# Mutating an antibody against Fusobacterium Fic

The surface this antibody Fv covers is a patch of helices and neighbouring strands on the cell filamentation protein Fic from Fusobacterium, possibly a single domain of it. All structures and binding effects here come from computer prediction, not laboratory measurement.

Target: MLKAIEKTSKYTLTLIDNIIDAMNNTKKILKDKLPKIYSKDLLELLFFEFYTKNEYIRTKLNISRQTATSYLKQLEEVGILSSEKFGKEIIYKNISLFKIAEN

Starting design: VH: DVQLQESGPGLVKPSQSLSLTCSVTGYSITNGRDWSWIRQFPGNKLEWMGYINYNGNTKFNPSLKSRFSITRDTSKNQFFLKLNSVTTEDTATYYCTRGKHSPNDFAFWGQGTSVTVSS VL: DIQLTQTTSSLSASLGDRVTISCRASQDLYNFANWYQQKPDGTVKLLIYYSKNLHSGVPSRFTASGSGRDYSLAISNLEQEDIATYFCQQDGFKRGTFGGGTKLEIK

In silico complex, binder last:
Amino acid sequence: MLKAIEKTSKYTLTLIDNIIDAMNNTKKILKDKLPKIYSKDLLELLFFEFYTKNEYIRTKLNISRQTATSYLKQLEEVGILSSEKFGKEIIYKNISLFKIAEN
Amino acid sequence: DVQLQESGPGLVKPSQSLSLTCSVTGYSITNGRDWSWIRQFPGNKLEWMGYINYNGNTKFNPSLKSRFSITRDTSKNQFFLKLNSVTTEDTATYYCTRGKHSPNDFAFWGQGTSVTVSS
Amino acid sequence: DIQLTQTTSSLSASLGDRVTISCRASQDLYNFANWYQQKPDGTVKLLIYYSKNLHSGVPSRFTASGSGRDYSLAISNLEQEDIATYFCQQDGFKRGTFGGGTKLEIK
């Protein structure tokens, strides 16, 4: 029982460390390449789920649809997000999260 | 298990077109992922050439300009390289690959096929 | 354009040794760095992705580290099957640029 608890705790800590590292790298990309759109709220939004979309950006950041579209395009250009069509919507995958969570 | 295998001519004359086939087993090229061509020049330099994704959309290395295209036959689970107007500088080993999480994290590789461009 | 430099083009070591192969990028890769093994017969395999993650089926004696512009691959307890050329590669900026390779020989 103690070994199982310890092993589970190590896996959880490793996953948390990897997510924190990916957030810090994404923060660095934002500050280096996209300083004008960087905010703590944007960074937190990108790591809230594996996907984001225009509605999530507009609602969380309280910005226009046009500005949110511009943000998403810039985030994709620098390699933070990858767009894909899902039904009638365009969704944007967080590439770092997929590399950490899917083996 | 996913397997990729290149096939095509080993020798092509200058100014002609190079055509290669990648045959895929163990995974449908329409079910997901990105399917790339990579070549290795004499002297070991590796160059990504382009991909076709599971939806059929393509992206190419700008260095190849308009000489290069990728197509597919989904019924045979194959994708193809065509390189026009070849020169001796196109002599290389050609590999087909599949990405893991992104187009360029190449998790699966074919065995490679050697192509010489010579008179 | 991102350039990846592997300054050591060739490396000799003995069975059981530990070796380290270095890769330096012309700019920050933000951990979007991969490592590949190419056997003498031309067979290529992914070893490491996202700077330090071991690809499925790769032995644990392969490890990798790095951040920013500097990345390294380490191989512990060298075996005969480790005779190969090792390439670093970046995949964060759409093109997927490779380093020049480091050939490992066993003496």

Binder residues are marked HC (heavy chain) or LC (light chain), and unmarked residues are the target's. Numbering is sequential along each chain. Each mutant is built on and compared with the best design so far, and its mutations are kept only if it does better.

## 1. LC F32Y and F93L

Problem: After LC F32Y and F93L, how well is the antibody predicted to bind?

Solution: Probably about as well as before. In CDR-L1, LC Tyr32 keeps the phenylalanine's packing against Lys99 and adds Ile29. In CDR-L3, LC Phe93 has no lasting contact, and leucine only grazes Lys33.

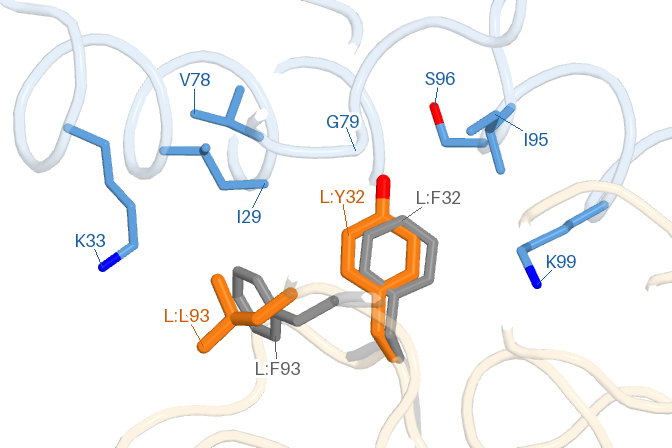
LC F32Y and F93L near Ile29, Lys33 and Lys99, with old side chains gray, new ones orange and target residues blue. In every panel, a dashed line is a polar contact in that particular model; a bond that most other predictions lack is treated as absent in the text.

## 2. LC Y30N

Problem: What is the binding verdict on LC Y30N?

Solution: Unfavorable, with weaker binding predicted. LC Tyr30 in CDR-L1 lies against Lys28 and Ile29 and hydrogen-bonds to Asp32. Asparagine packs against Asn25 and Ile29 but loses the other partners, suggesting that this helix prefers a broad ring.

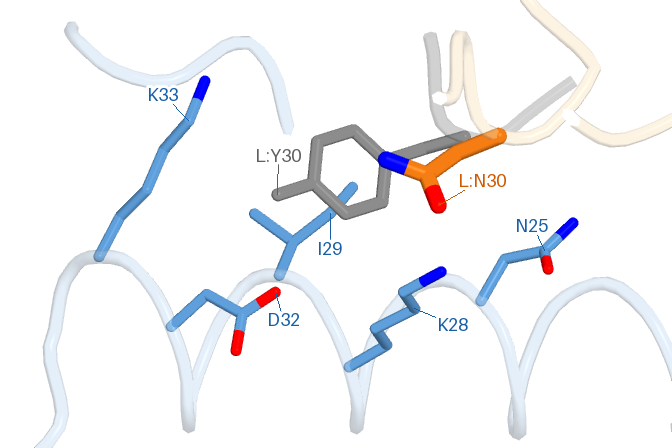
LC Y30N with Asn25, Lys28, Ile29 and Asp32.

## 3. LC N53F

Problem: True or false: LC N53F is predicted to bind less tightly than the best design so far.

Solution: False; it is predicted to bind more tightly and is carried forward. LC Asn53 in CDR-L2 only brushes Lys99, whereas phenylalanine rests against Asn18, Ile100 and Asn103. Covering the nonpolar Ile100 plausibly helps, and HC His101 also gains a hydrogen bond to Glu102.

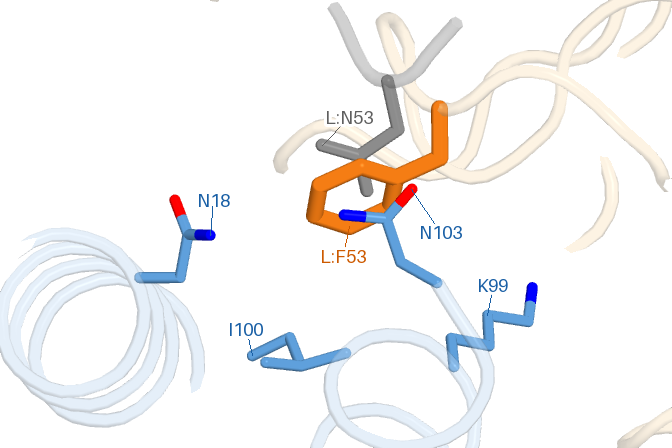
LC N53F with Asn18, Lys99, Ile100 and Asn103.

## 4. HC H101K

Problem: Is HC H101K predicted to bind more weakly or more strongly?

Solution: Probably neither. In CDR-H3, lysine keeps the histidine's packing against Phe98 and Lys99, and trades its Glu102 contacts for a hydrogen bond to the Ala101 backbone. Gains and losses here and elsewhere seem to cancel.

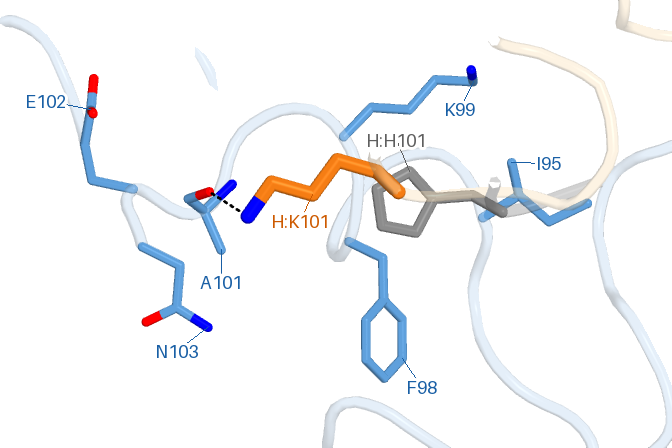
HC H101K with Phe98, Lys99, Ala101 and Glu102.

## 5. LC N31H

Problem: How well is the antibody expected to bind after LC N31H?

Solution: Probably much as before. LC Asn31 in CDR-L1 hydrogen-bonds to Asp21, while histidine merely skims Asn25. That bond appears dispensable.

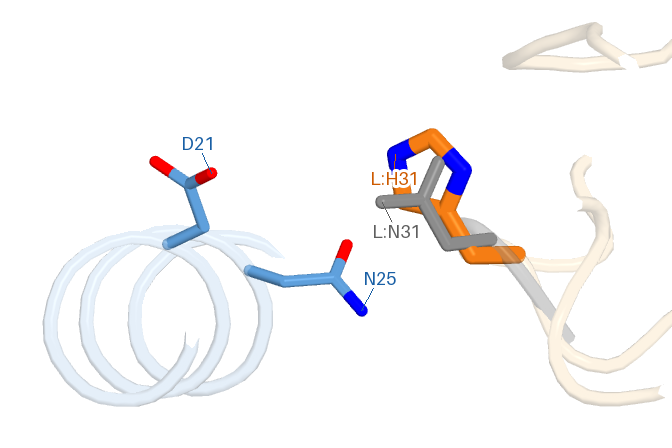
LC N31H with Asp21 and Asn25.

## 6. LC K52R

Problem: What is the verdict on LC K52R?

Solution: Indifferent, with no real change predicted. Arginine keeps the positive charge in CDR-L2 but gives up the lysine's hydrogen bond to Asn18, only grazing Asn18 and Asp21. New packing of LC Tyr50 against Ser96 may compensate.

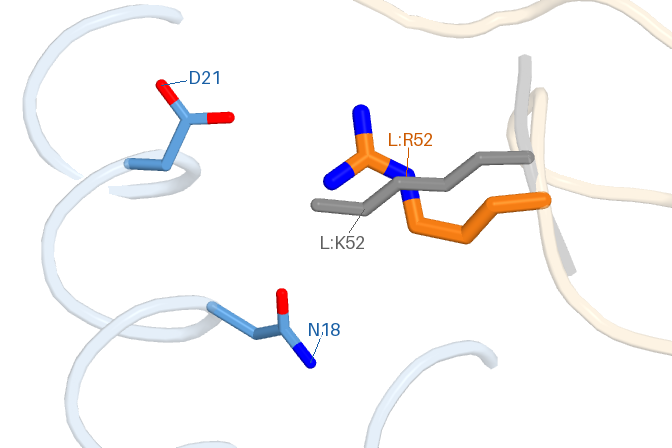
LC K52R with Asn18 and Asp21.

## 7. HC D105G and LC D28P

Problem: True or false: combining HC D105G and LC D28P weakens predicted binding.

Solution: True, according to the prediction. Glycine removes the salt bridge from HC Asp105 in CDR-H3 to Lys99, and packing by HC His101 and LC Tyr50 loosens. Proline in CDR-L1 loses only a faint contact with Lys28. The missing bridge is the likelier cause, though neither mutation is tested alone.

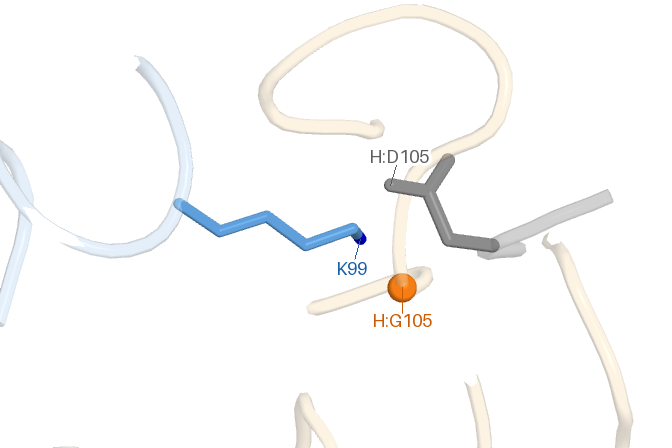
HC D105G with Lys99.

## 8. HC N31S and S102G

Problem: Would HC N31S with S102G be expected to bind more weakly or more strongly?

Solution: Most likely about equally. Serine in CDR-H1 brushes Glu84 and Lys85, as asparagine does. In CDR-H3, glycine reduces the packing of HC Ser102 against Ile95 to a light touch. Neither original side chain seems essential.

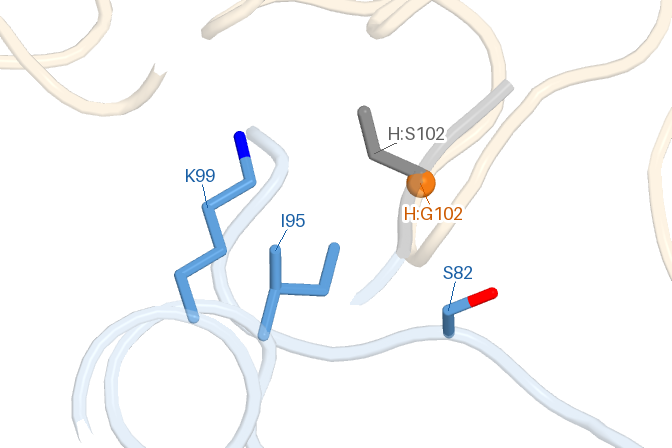
HC S102G with Ser82, Ile95 and Lys99.

## 9. LC Y30F and F32L

Problem: After LC Y30F and F32L, how well is the antibody predicted to bind?

Solution: Probably less well. LC Phe30 still covers Asn25, Lys28 and Ile29, and gains a backbone hydrogen bond to Asn25, but lacks the hydroxyl that reaches Asp32. LC Leu32 grazes Ile29 and Lys99, losing the ring's light contacts with Gly79, Ile95 and Ser96. LC Tyr50 also stops packing against Ile100. Either mutation could be responsible.

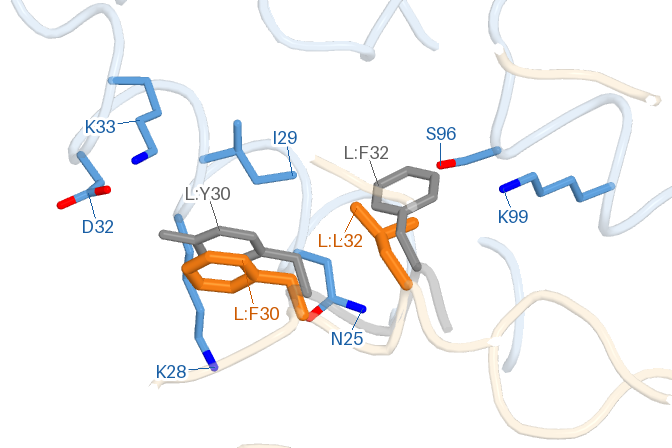
LC Y30F and F32L with Lys28, Ile29, Asp32 and Lys99.

## 10. LC Y30R and N31K

Problem: What is the verdict on LC Y30R with N31K?

Solution: Very unfavorable, with much weaker binding predicted. The pair replaces the ring on the helix and the partner of Asp21. No reliable binding position emerges, so new contacts are unknown. Added positive charge near Lys28 might contribute.

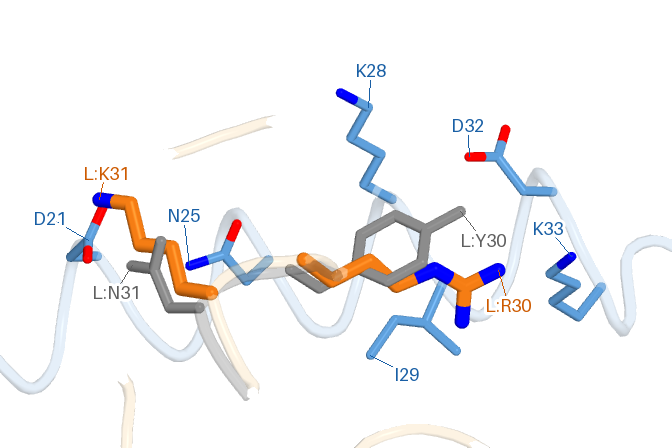
LC Y30R and N31K laid onto the earlier design's pose, with Asp21, Lys28, Ile29 and Asp32.

## 11. HC Y54H and LC N31Q

Problem: True or false: HC Y54H with LC N31Q is expected to bind less tightly.

Solution: False; predicted binding is roughly equal. HC Tyr54 in CDR-H2 packs against Ser83, Glu84, Lys85 and Ile90, while the smaller histidine only skims Glu84 and Lys85. LC Gln31 loses the Asp21 bond. Both losses seem tolerable, perhaps offset by a new hydrogen bond from LC Tyr50 to Ser96.

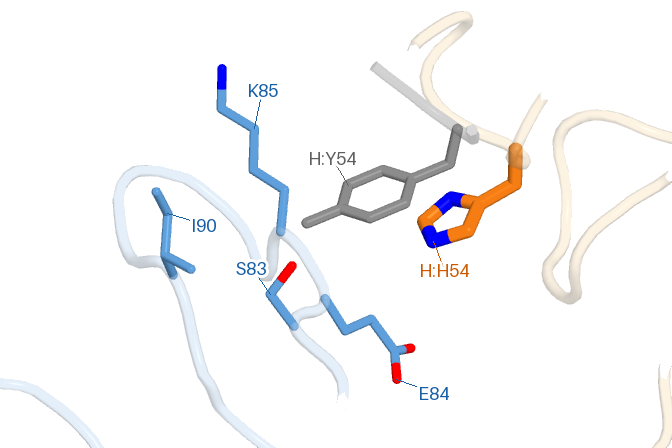
HC Y54H with Ser83, Glu84, Lys85 and Ile90.

## 12. HC S102D and LC Y49R

Problem: Is HC S102D with LC Y49R predicted to bind more weakly or more strongly?

Solution: Far more weakly, according to the prediction. HC Asp102 exchanges Ile95 packing for a backbone hydrogen bond to Ser82. In the framework, LC Arg49 forms a salt bridge with Glu102 and still bonds to the Lys99 backbone, but loses the tyrosine's packing against Lys99 and backbone bond to Asn103. The antibody shifts, suggesting that one or both charges fit poorly despite the new bridge.

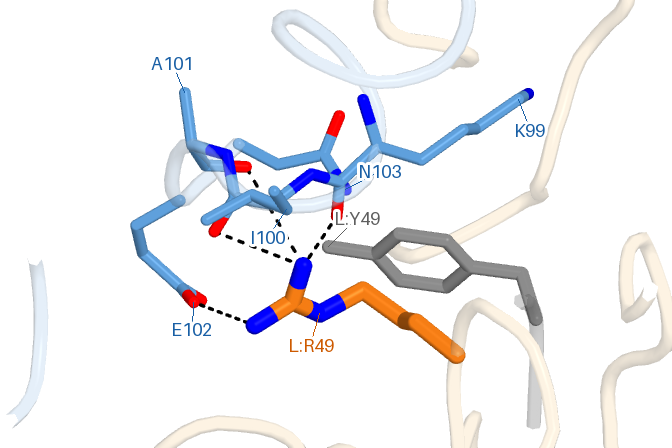
LC Y49R with Lys99, Glu102 and Asn103.

## 13. LC L54V

Problem: How well is the antibody expected to bind after LC L54V?

Solution: Probably as well as before. LC Leu54 in CDR-L2 hardly reaches Asn103, so the shorter valine, with no lasting contact, has little to lose.

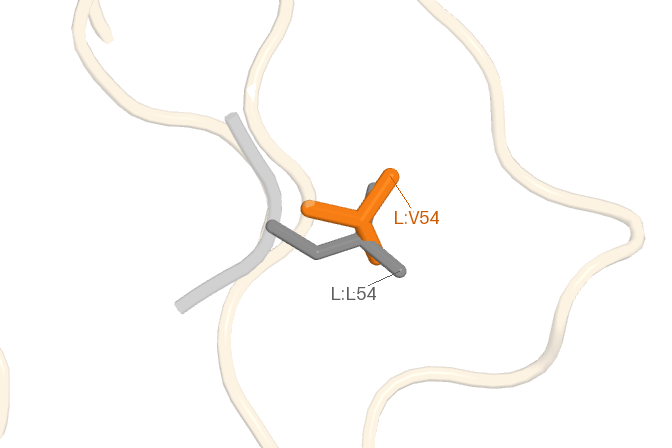
LC L54V, with no target residue close enough to draw.

## 14. LC D91L

Problem: What is the verdict on LC D91L?

Solution: Strongly unfavorable, with far weaker binding predicted. LC Asp91 in CDR-L3 forms a salt bridge with Lys99, which leucine only brushes, and LC Tyr50 loses its Ile100 packing. Removing a countercharge from such an enclosed lysine is probably costly.

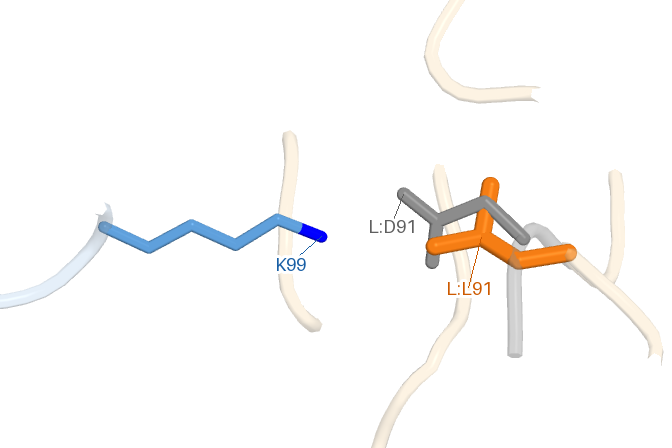
LC D91L with Lys99.

## 15. HC Y54I and LC F53W

Problem: True or false: HC Y54I with LC F53W is predicted to bind less tightly.

Solution: True, as modelled. HC Ile54 retains only a slight contact with Glu84. LC Trp53 keeps Asn18 but loses Ile100 and Asn103, and LC Lys52 loses its Asn18 bond. Tryptophan may be too bulky here, though the isoleucine could share the blame.

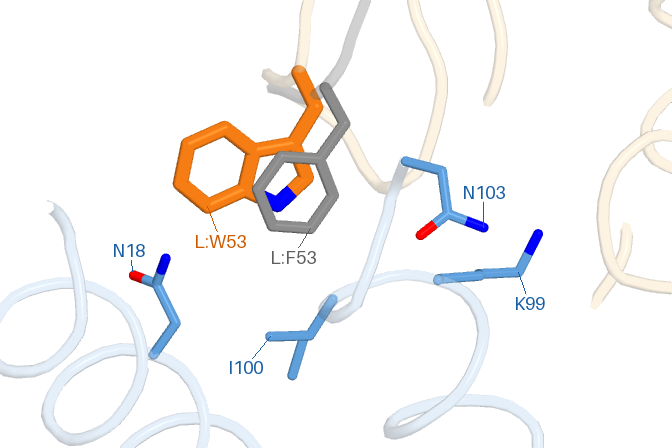
LC F53W with Asn18, Lys99, Ile100 and Asn103.

## 16. HC T30L and LC Y30F

Problem: Would HC T30L with LC Y30F be expected to bind more weakly or more strongly?

Solution: Probably neither. In CDR-H1, leucine grazes Lys85 just as threonine does. LC Phe30 preserves the helix packing without the Asp32 bond. The ring therefore seems to matter more than its hydroxyl, which casts suspicion on LC F32L in mutant 9.

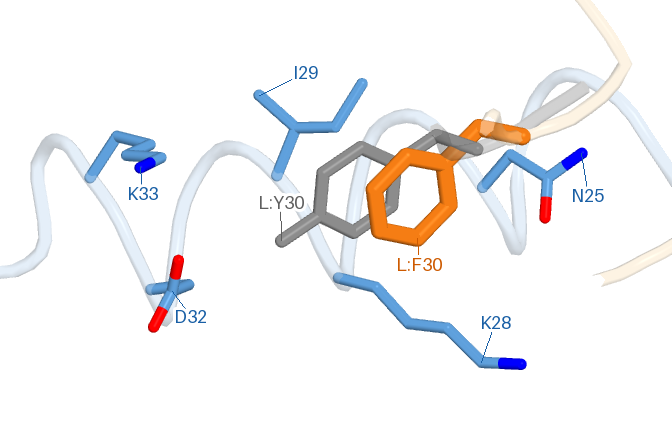
LC Y30F with Asn25, Lys28, Ile29 and Asp32.

## 17. LC S51A and K94R

Problem: After LC S51A and K94R, how well is the antibody predicted to bind?

Solution: Probably better, and both mutations are kept. In CDR-L3, LC Lys94 pairs with Glu77, whereas arginine packs against Glu76 and Glu77 and moves the salt bridge to Glu76. LC residue 51 in CDR-L2 has no lasting contact either way, but neighbouring LC Tyr50 gains packing and a hydrogen bond with Ser96. Either mutation could supply the gain.

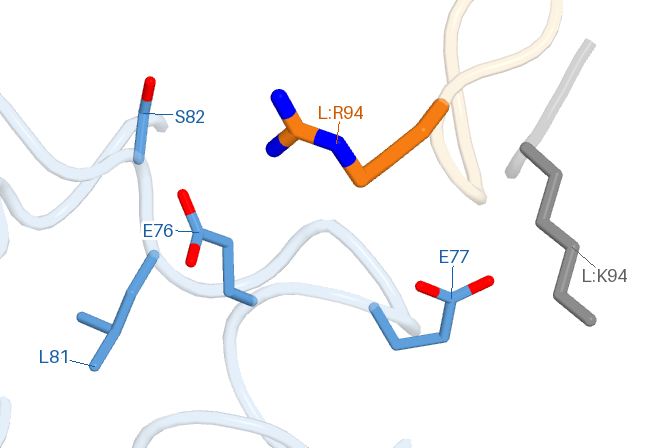
LC K94R with Glu76 and Glu77.

## What this target wants

Mutant 17 is the best overall. It carries LC S51A, N53F and K94R and is predicted to bind better than the starting design.

Final design: VH: DVQLQESGPGLVKPSQSLSLTCSVTGYSITNGRDWSWIRQFPGNKLEWMGYINYNGNTKFNPSLKSRFSITRDTSKNQFFLKLNSVTTEDTATYYCTRGKHSPNDFAFWGQGTSVTVSS VL: DIQLTQTTSSLSASLGDRVTISCRASQDLYNFANWYQQKPDGTVKLLIYYAKFLHSGVPSRFTASGSGRDYSLAISNLEQEDIATYFCQQDGFRRGTFGGGTKLEIK

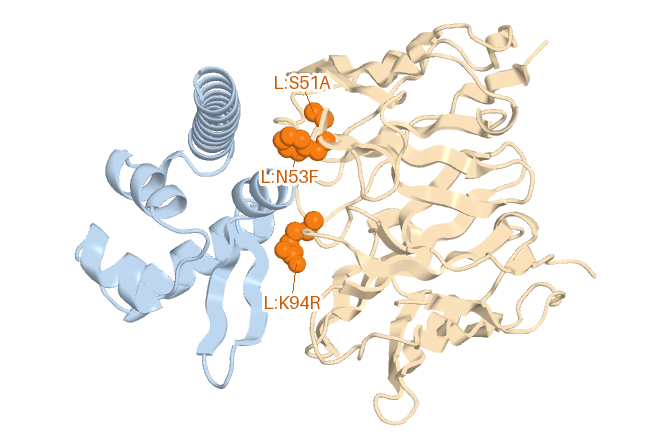
The final complex, with the target pale blue, the binder pale orange and side chains that differ from the start as orange spheres.

The predictions favor surrounding Lys99 with acids and rings. LC Asp91 has the clearest support, with HC Asp105 as another countercharge and LC Tyr49 and Tyr50 packed alongside. They also favor an aromatic ring at LC 30 over Lys28 and Ile29, and phenylalanine at LC 53 over Ile100. More tentatively, they favor a ring at LC 32, and LC Arg94 facing Glu76 and Glu77, together with LC Ala51.

The predictions argue against removing the acids around Lys99 or putting asparagine at LC 30. Charged pairs at LC 30 and 31, or at HC 102 and LC 49, fare especially poorly, and tryptophan at LC 53 is suspect. Hydrogen bonds to Asn18, Asp21 and Asp32 appear optional.